# Antibody Fv mutations against an NAD(P)-binding domain-containing protein

The target was an NAD(P)-binding domain-containing protein from an Acidimicrobiia bacterium.

Target sequence: MDLPQRRHQCIRYPLPATRNPPPAKKRMSGPPGAGSGERPAITGPGAPGRRYRPQMPVIVVGADTELGREVAAALTARDGEVRAFVTDPSSADPLRALGIKVAVGDVSDASHIEGAAHDVFSAVLLSEAASDDRERSFAASYEEVVSAWKQGVIEAGAKRILWIGPEPMPGSLETGVECASIDSSALSAGEVASEAVRLDDLADLDNP

Starting Fv: VH: EVQLQESGPSLVKPSQTLSLTCSVTGDDIDERIWSWIRKFPGNKLEYMGYISYFGGTGYHPSLKSRISITRDTSKNQHYLQLSSVTTEDTATYYCANWPFDYWGEGTLVTVSA VL: DIVLTQSPATLSVTPGDSVSLSCRASQSVSKRLHWYQQKSHESPRLLIKYAKKLQSGIPSRFSGSGSGTDFTLSINSVETEDFGMYFCQQSYGKISTFGGGTKLEIK

In silico complex, binder last:
């Protein structure tokens, strides 16, 4: 597959079942063959002193959804700033009580998203927050909201997009931003949250 | 309920730095995008830039080399600095939230030798 | 920059007339166009948000229409307090821009 050359599609998790079961030690393979220090290749651009990725904020767009709240809460278990972007002001104080920094704004406005995503490494995007069919006066469709999110996080300089939803993220993504997709129809809320934390911690999604 | 008030000098000499303060009451500056806008003689409005959630900024391209918008959340204030001013920077300066529901009263700044 | 061109530059009317003010964008701004009134010695006042949404406290004689590149502010039966400047503003681009304004004045 020549995925990286023409179209940038987010790898969707959980992965399909393989016909060749992965070697038991491959996921834990270290430098000494399989165990010691993993492969040195895992020490690529993310030098060992960096814990695989830079210590930068993560933002959860749609943290006022039930699943988004659980994802945001799980992210707070680690060091680093967790941000939330919500549209309902009444959801802000409960999230702040968890230690989350909250931006209240227009979920369909790319400039609001860009402003909140300043300096983030990962932008976690909850598809449910874009599925608002209410009479939004300036967003005509779900696809237009998702386009605004992509524009906003890319303009903010985010390094990674983590999409969460029962369907893949609509549209393609330009090169220069890593992405992954978590199938919320295939996983429990707790499993979605654990997968989001795992994917946010990786130094490089292409080199798991 | 939300109130904005600009303060700073009304007269600045060419080549100096213009410094203005916007004091906000009735809202936390962490929770909104805050902007500076100026109105030139002749009634032309120019959006200068913003400071957003968590300190992110965006500036008009023509001002990018001379402008800085900063904030102090403990004082609930945000600030405009415009360096190397000329007489072309003479204007009434407004602070406002974005998308401009609330405006300050405006402050006239004259750049003159 | 997205350029907003307002026309006419000046509109002279008698109270009771109905008028329309035009704003044209150099590229589509979807519905992210807003209308402001500014009277002498006052700060601008938001009238219409997102092309059509009349703000609280603004008289119902004001209305907005349009999408994409062509937008209109309409005033049904102009009243004496309506004279002043009117500006459009787009919030679609990374940096917002304003139109040059239309002066509504008494004939």
């Amino acid at each position: 597959m020549d995925l990286p050359q023409r179209r940038h599609q987010c790898i969707r998790y959980p992965l399909p079942a393989t016909r060749n079961p992965p070697p038991a030690k491959k996921r834990m393979s270290g430098p000494p063959g399989a165990g010691s220090g993993e492969r040195p290749a895992i020490t690529g651009p993310g030098a060992p002193g960096r814990r695989y990725r830079p210590q930068m904020p993560v933002i959860v767009v749609g943290a006022d959804t039930e699943l988004g709240r659980e994802v945001a809460a799980a992210l707070t278990a680690r060091d680093g700033e967790v941000r939330a972007f919500v549209t309902d002001p009444s959801s802000a104080d409960p999230l702040r009580a968890l230690g989350i920094k909250v931006a209240v704004g227009d979920v369909s406005d790319a400039s609001h998203i860009e402003g909140a995503a300043h300096d983030v490494f990962s932008a976690v995007l909850l598809s449910e927050a874009a599925s608002d069919d209410r009479e939004r006066s300036f967003a005509a469709s779900y696809e237009e909201v998702v386009s605004a999110w992509k524009q906003g996080v890319i303009e903010a300089g985010a390094k990674r997009i983590l999409w969460i939803g029962p369907e893949p993220m609509p549209g393609s993504l330009e090169t220069g931003v890593e992405c992954a997709s978590i199938d919320s129809s295939a996983l429990s809320a707790g499993e979605v949250a654990s997968e989001a934390v795992r994917l946010d911690d990786l130094a490089d999604l292409d080199n798991p | 309920e939300v109130q904005l008030q600009e303060s700073g000098p009304s007269l600045v000499k060419p080549s100096q730095t213009l410094s203005l303060t916007c004091s906000v009451t009735g809202d936390d500056i962490d929770e909104r995008i805050w902007s500076w806008i100026r109105k030139f003689p002749g009634n032309k409005l120019e959006y200068m830039g913003y400071i957003s959630y968590f300190g992110g900024t965006g500036y008009h391209p023509s001002l990018k080399s001379r402008i800085s918008i900063t904030r102090d959340t403990s004082k609930n204030q945000h600030y405009l600095q415009l360096s190397s001013v000329t007489t072309e920077d003479t204007a009434t300066y407004y602070c406002a939230n974005w998308p401009f529901d609330y405006w300050g009263e405006g402050t006239l700044v004259t750049v003159s030798a | 920059d997205i350029v907003l061109t307002q026309s006419p530059a000046t509109l002279s009317v008698t109270p009771g007339d109905s008028v329309s003010l035009s704003c044209r964008a150099s590229q589509s701004v979807s519905k992210r166009l807003h209308w402001y009134q500014q009277k002498s010695h006052e700060s601008p006042r938001l009238l219409i948000k997102y092309a059509k949404k009349l703000q609280s406290g603004i008289p119902s004689r004001f209305s907005g229409s349009g999408s994409g590149t062509d937008f209109t502010l309409s005033i049904n039966s102009v009243e004496t307090e309506d004279f002043g400047m009117y500006f459009c503003q787009q919030s679609y681009g990374k940096i917002s821009t304003f139109g040059g304004g239309t002066k509504l004045e008494i004939k």

All structures and effects were computed by comparing predicted interfaces, and none was measured.

## CDR-H2 and the other contact loops

The first candidate had asparagine in place of heavy Tyr53 and isoleucine in place of heavy Phe54 (each chain numbered sequentially). The tyrosine had lain against target Phe85, Ala103 and Ala116 and hydrogen-bonded to His112 and the Val104 backbone, while the phenylalanine covered Arg83, Lys101 through Ala103, and Ala116. The prediction was greatly reduced binding. Asn53 bonded to the target backbone at Val102 and Val104, but both replacements reached fewer residues, suggesting that aromatic bulk mattered at one position or both.

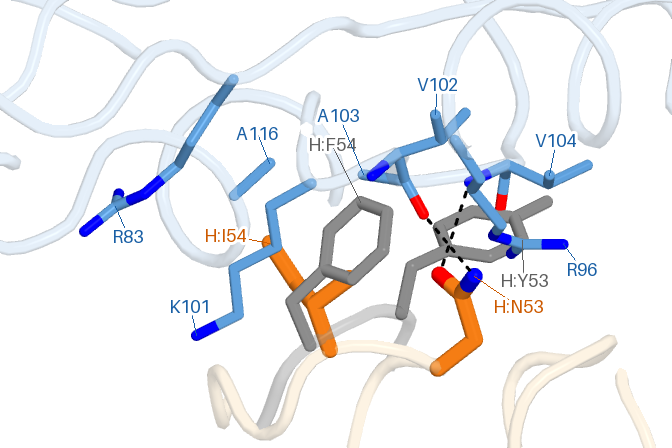
Asparagine and isoleucine (orange) in place of heavy Tyr53 and Phe54 (gray, overlaid on the new pose), with target Arg83 and Lys101 through Val104 (blue). Each close-up shows one of several predicted models, with close polar atoms joined by dashes; the text counts only contacts that most of the models share.

Next came histidine in place of heavy Trp98, which had touched target Asp109 and His112, and glutamine in place of light Lys94, which had salt-bridged target Glu114 and Glu155. Predicted binding deteriorated sharply. His98 retained only target His112, and Gln94 found no stable partner. Lost charge pairing may have contributed, although neither mutation was isolated.

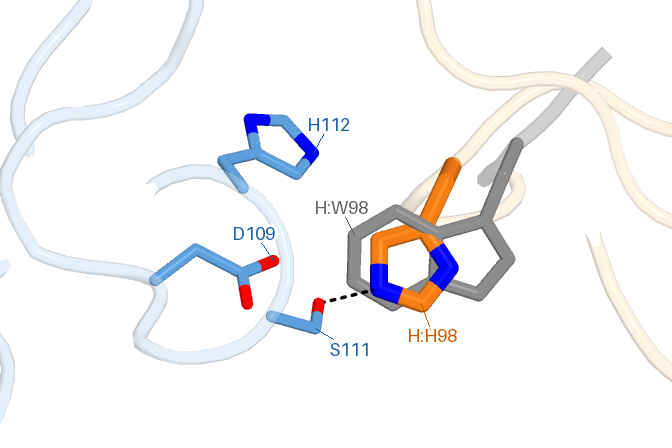
Histidine in place of heavy Trp98, with target Asp109, Ser111 and His112.

Leucine was tried in place of light Tyr50, which had hydrogen-bonded to target Asp106 and rested against Phe138. This candidate was expected to bind less strongly than the starting design. Leucine preserved the Phe138 contact without the hydrogen bond, so the hydroxyl was probably useful.

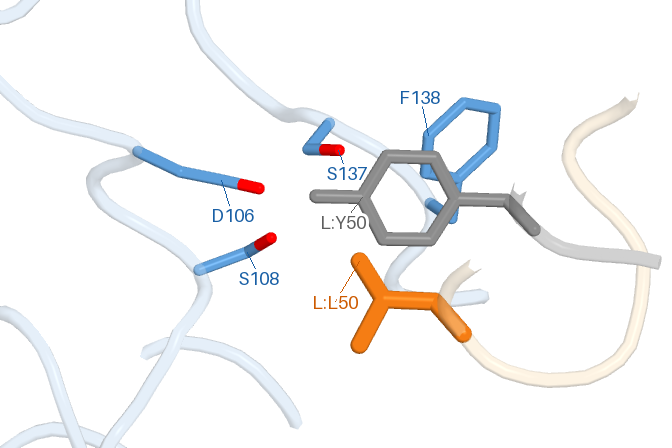
Leucine in place of light Tyr50, with target Asp106 and Phe138.

Histidine in place of heavy Tyr53 altered only the ring lying among target Phe85, Ala103, Val104, His112 and Ala116. A large loss of binding was predicted. The Fv could not be placed reliably, leaving its contacts unknown. A smaller, more polar ring may have filled this largely nonpolar site poorly.

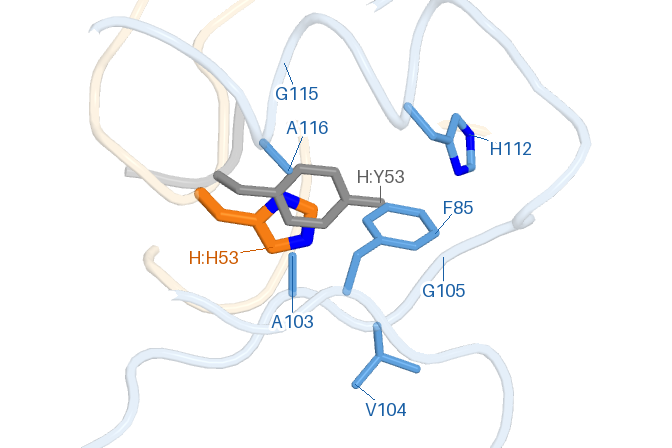
Histidine in place of heavy Tyr53, overlaid on the earlier pose, with target Phe85, Val104 and His112.

## CDR-L1

Tyrosine was introduced in place of light Arg32, which had paired with target Asp109 and bonded to the Ser108 backbone. Modelled binding improved, and the mutation was carried forward. The tyrosine met target Phe138 and bonded to the Ala110 backbone. The Fv also shifted, forming hydrogen bonds from heavy Ser52 to target Gly115 and from heavy Trp98 to target Ser111 while losing others. Aromatic packing and the new fit apparently outweighed the salt bridge.

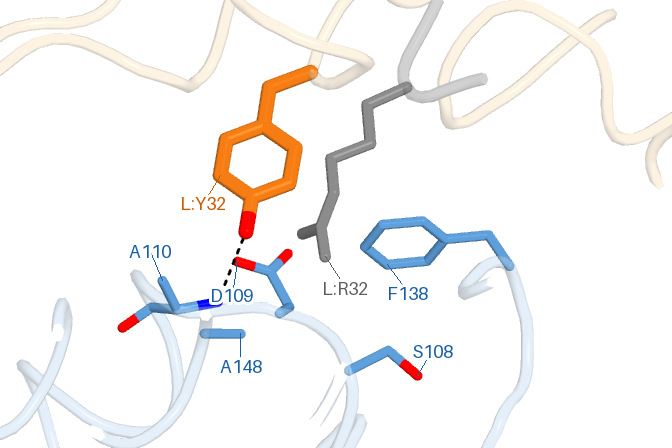
Tyrosine in place of light Arg32, with target Ser108, Asp109, Ala110 and Phe138.

## CDR-H1 and target Arg96

The next candidate carried arginine in place of heavy Glu31, which had a salt bridge to target Arg96 and a main-chain hydrogen bond with Val104. The mutation was predicted to reduce binding. Arg31 paired with target Asp93 but lay close to Arg96, where repulsion between like charges probably replaced attraction.

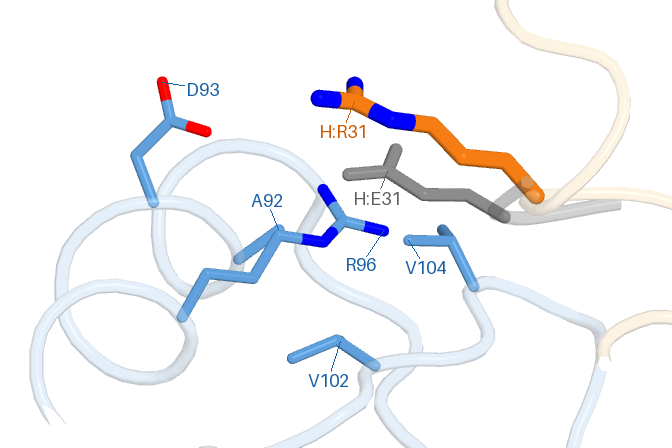
Arginine in place of heavy Glu31, with target Asp93, Arg96 and Val104.

Tyrosine was then put in place of heavy Asp28, which had only grazed target Arg96. Computed binding improved, and this became the best design so far. The ring lay against Arg96, plausibly offering its flat guanidinium group a surface that the short aspartate could not.

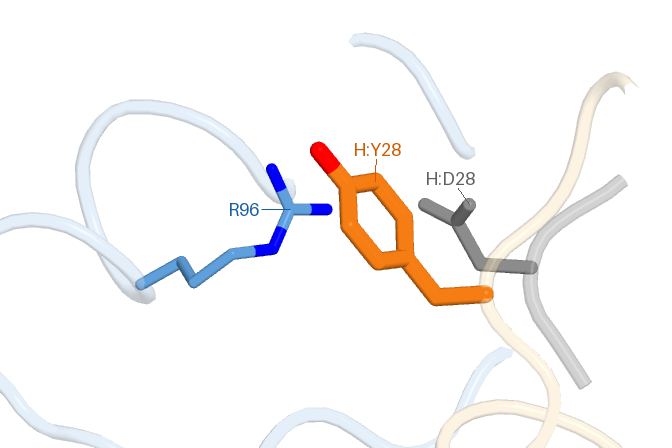
Tyrosine in place of heavy Asp28, with target Arg96.

Serine in place of heavy Glu31 was combined with tyrosine in place of heavy Arg32. The glutamate had engaged target Arg96, Val102 and Val104, whereas the arginine had merely brushed Pro89 and Val104. This candidate was expected to bind more strongly than the best design so far, and both mutations were kept. Ser31 hydrogen-bonded to target Arg96 and the Val102 backbone and retained the main-chain bond with Val104, against which Tyr32 settled. Heavy Asp27 took over the Arg96 salt bridge. The loop seemed to fit more closely, though neither mutation could be credited alone.

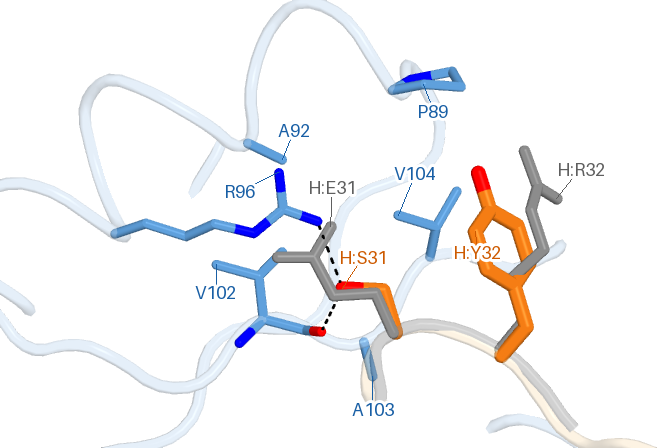
Serine and tyrosine in place of heavy Glu31 and Arg32, with target Arg96, Val102 and Val104.

Arginine was examined in place of heavy Tyr28, the ring resting on target Arg96. Essentially no effect on binding was predicted, and tyrosine stayed. Arg28 also lay along Arg96 despite their like charges, and heavy Asp30 replaced Asp27 in the salt bridge. Reach therefore seemed more important than charge here.

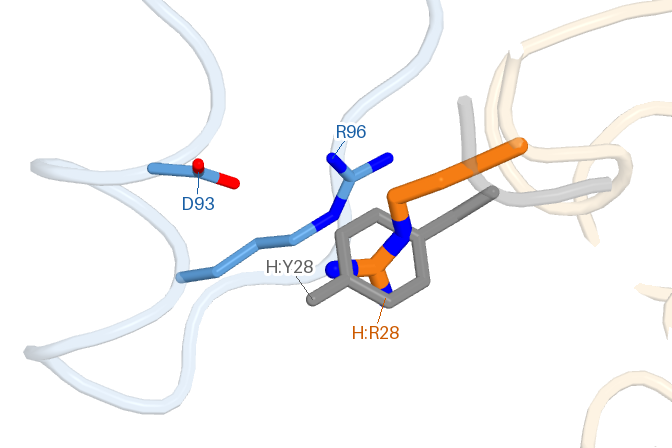
Arginine in place of heavy Tyr28, with target Asp93 and Arg96.

## Around target Val104 and His112

Isoleucine in place of heavy Tyr32 changed a side chain that had covered target Val104. Predicted binding deteriorated markedly. Isoleucine scarcely reached Val104, and the contacts of heavy Asp27 with target Arg96 and heavy Ile33 with target His112 disappeared. A shorter, beta-branched residue may have unsettled the loop.

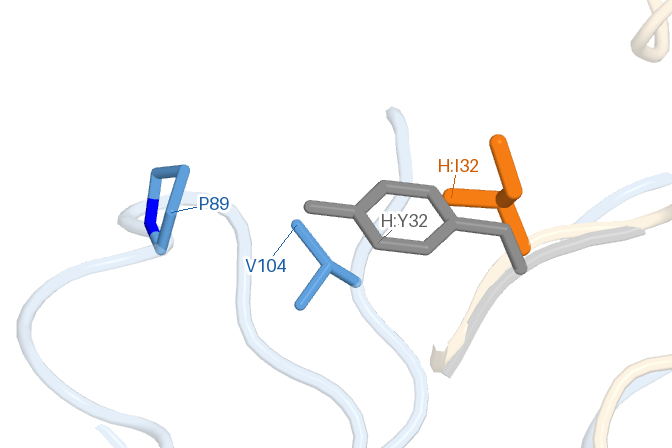
Isoleucine in place of heavy Tyr32, with target Pro89 and Val104.

Serine was tried in place of heavy Trp98, which by then hydrogen-bonded to target Ser111 and, through its backbone, His112. This candidate was modelled to bind about as strongly as the best design so far, and it was not adopted. Serine only skimmed His112, suggesting that the tryptophan contributed little in this pose.

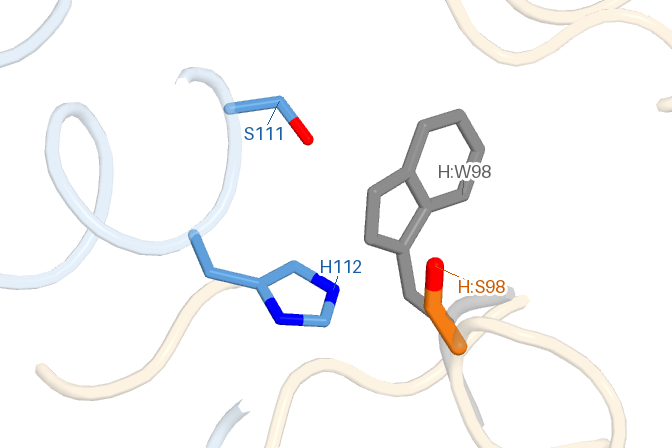
Serine in place of heavy Trp98, with target Ser111 and His112.

Another candidate had leucine in place of heavy Tyr32, the neighbour of target Val104. The prediction was reduced binding, though less severely than with isoleucine. Leucine maintained the Val104 contact, but heavy Asp27 lost its salt bridge to target Arg96. Aliphatic packing apparently replaced the ring only in part.

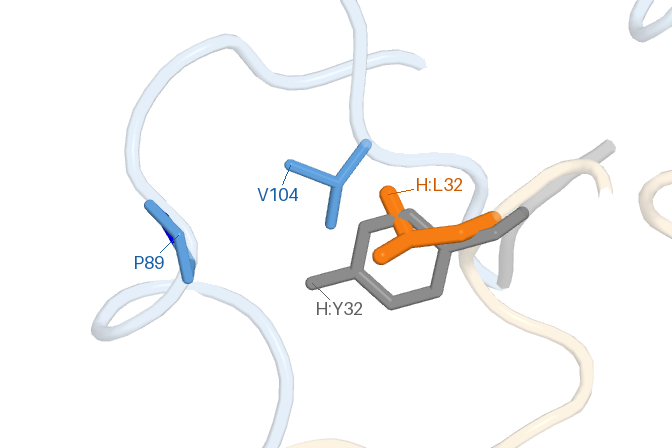
Leucine in place of heavy Tyr32, with target Pro89 and Val104.

Threonine in place of heavy Ile33 accompanied tyrosine in place of light Lys94. The isoleucine had leaned on target His112, and the lysine had paired with target Glu114. Computed binding deteriorated. Neither replacement held a steady contact, so lost packing, lost charge pairing or both could have been responsible.

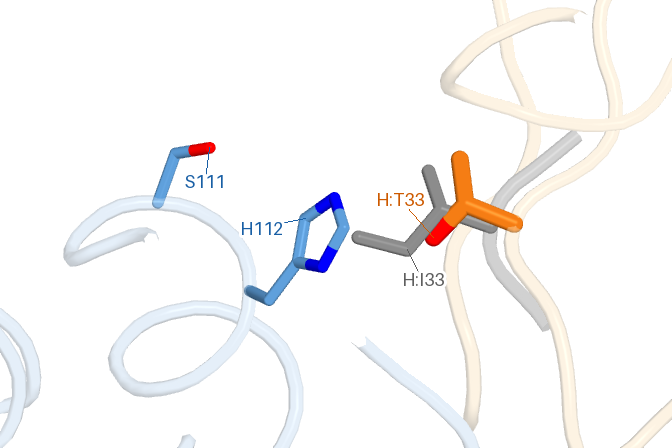
Threonine in place of heavy Ile33, with target Ser111 and His112.

Lysine in place of heavy Ser31 was paired with serine in place of heavy Tyr53. Ser31 had bonded to target Arg96, Val102 and Val104, and Tyr53 had nestled among target Ala103, Val104, His112, Gly115 and Ala116. This candidate was expected to bind far less strongly than the best design so far. No dependable arrangement emerged, so contacts could not explain the result. It was consistent, however, with the earlier losses on adding positive charge at heavy 31 or replacing Tyr53.

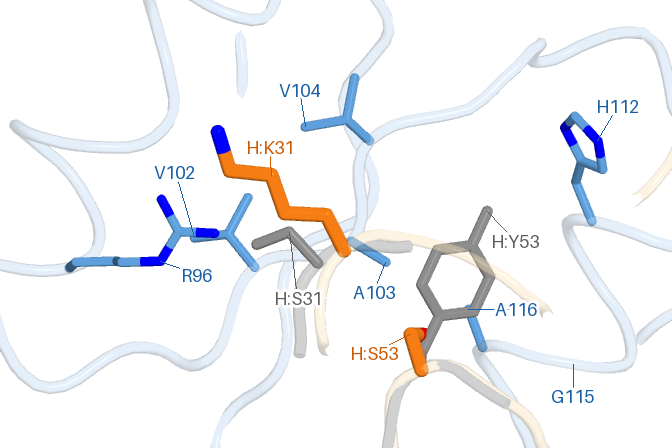
Lysine and serine in place of heavy Ser31 and Tyr53, overlaid on the earlier pose, with target Arg96, Val104 and His112.

Threonine was examined in place of heavy Tyr32, which had packed against target Val104. The mutation was predicted to reduce binding greatly. Threonine made no lasting contact, heavy Asp27 released target Arg96, and heavy Ser31 lost its bond to target Val102. Like isoleucine, it was probably too short to cover Val104.

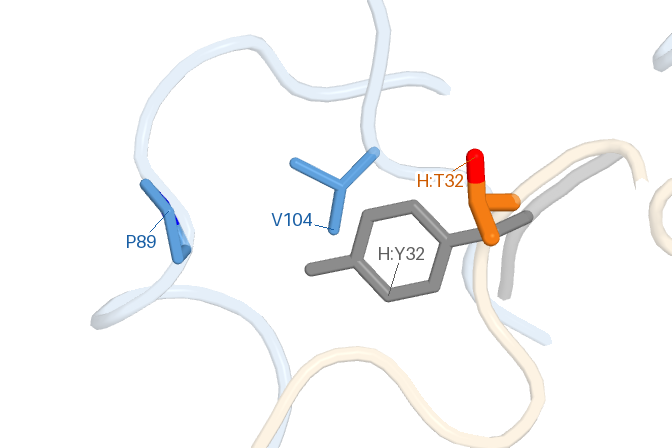
Threonine in place of heavy Tyr32, with target Pro89 and Val104.

## The whole interface

The best design overall carried tyrosine in place of heavy Asp28, heavy Arg32 and light Arg32, and serine in place of heavy Glu31. Its interface was modelled with confidence, and its predicted binding was far better than that of the starting Fv.

Final Fv: VH: EVQLQESGPSLVKPSQTLSLTCSVTGDYIDSYIWSWIRKFPGNKLEYMGYISYFGGTGYHPSLKSRISITRDTSKNQHYLQLSSVTTEDTATYYCANWPFDYWGEGTLVTVSA VL: DIVLTQSPATLSVTPGDSVSLSCRASQSVSKYLHWYQQKSHESPRLLIKYAKKLQSGIPSRFSGSGSGTDFTLSINSVETEDFGMYFCQQSYGKISTFGGGTKLEIK

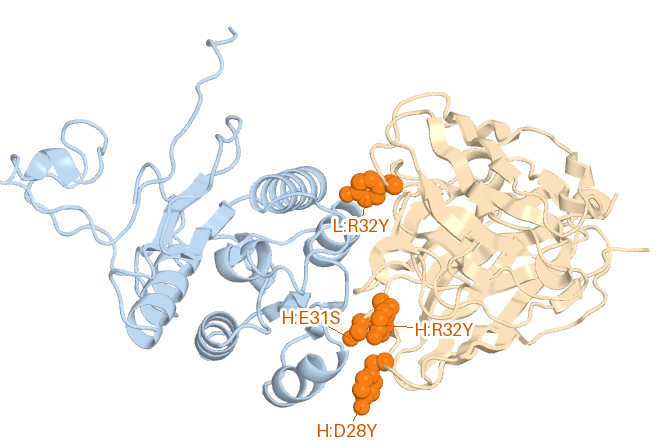
The final complex, with the target pale blue, the Fv pale orange and the mutated side chains as orange spheres.

The predictions favored aromatic packing supported by hydrogen bonds to the target backbone. Heavy Tyr53 and Phe54 covered the target strand from Lys101 to Val104, and heavy 32 did best as tyrosine against Val104. Near target Arg96, they favored a large side chain at heavy 28 and, alongside heavy Tyr32, a small polar serine at heavy 31. Tyrosines at light 32 and 50 suited target Asp109 and Phe138. Hydrophobic heavy Ile33 and positive light Lys94 appeared worth retaining, though neither was tested alone, whereas heavy 98 tolerated serine. The predictions disfavored smaller polar residues at heavy 53, positive charge at heavy 31, leucine at light 50, and nonaromatic replacements for heavy Tyr32, especially beta-branched ones.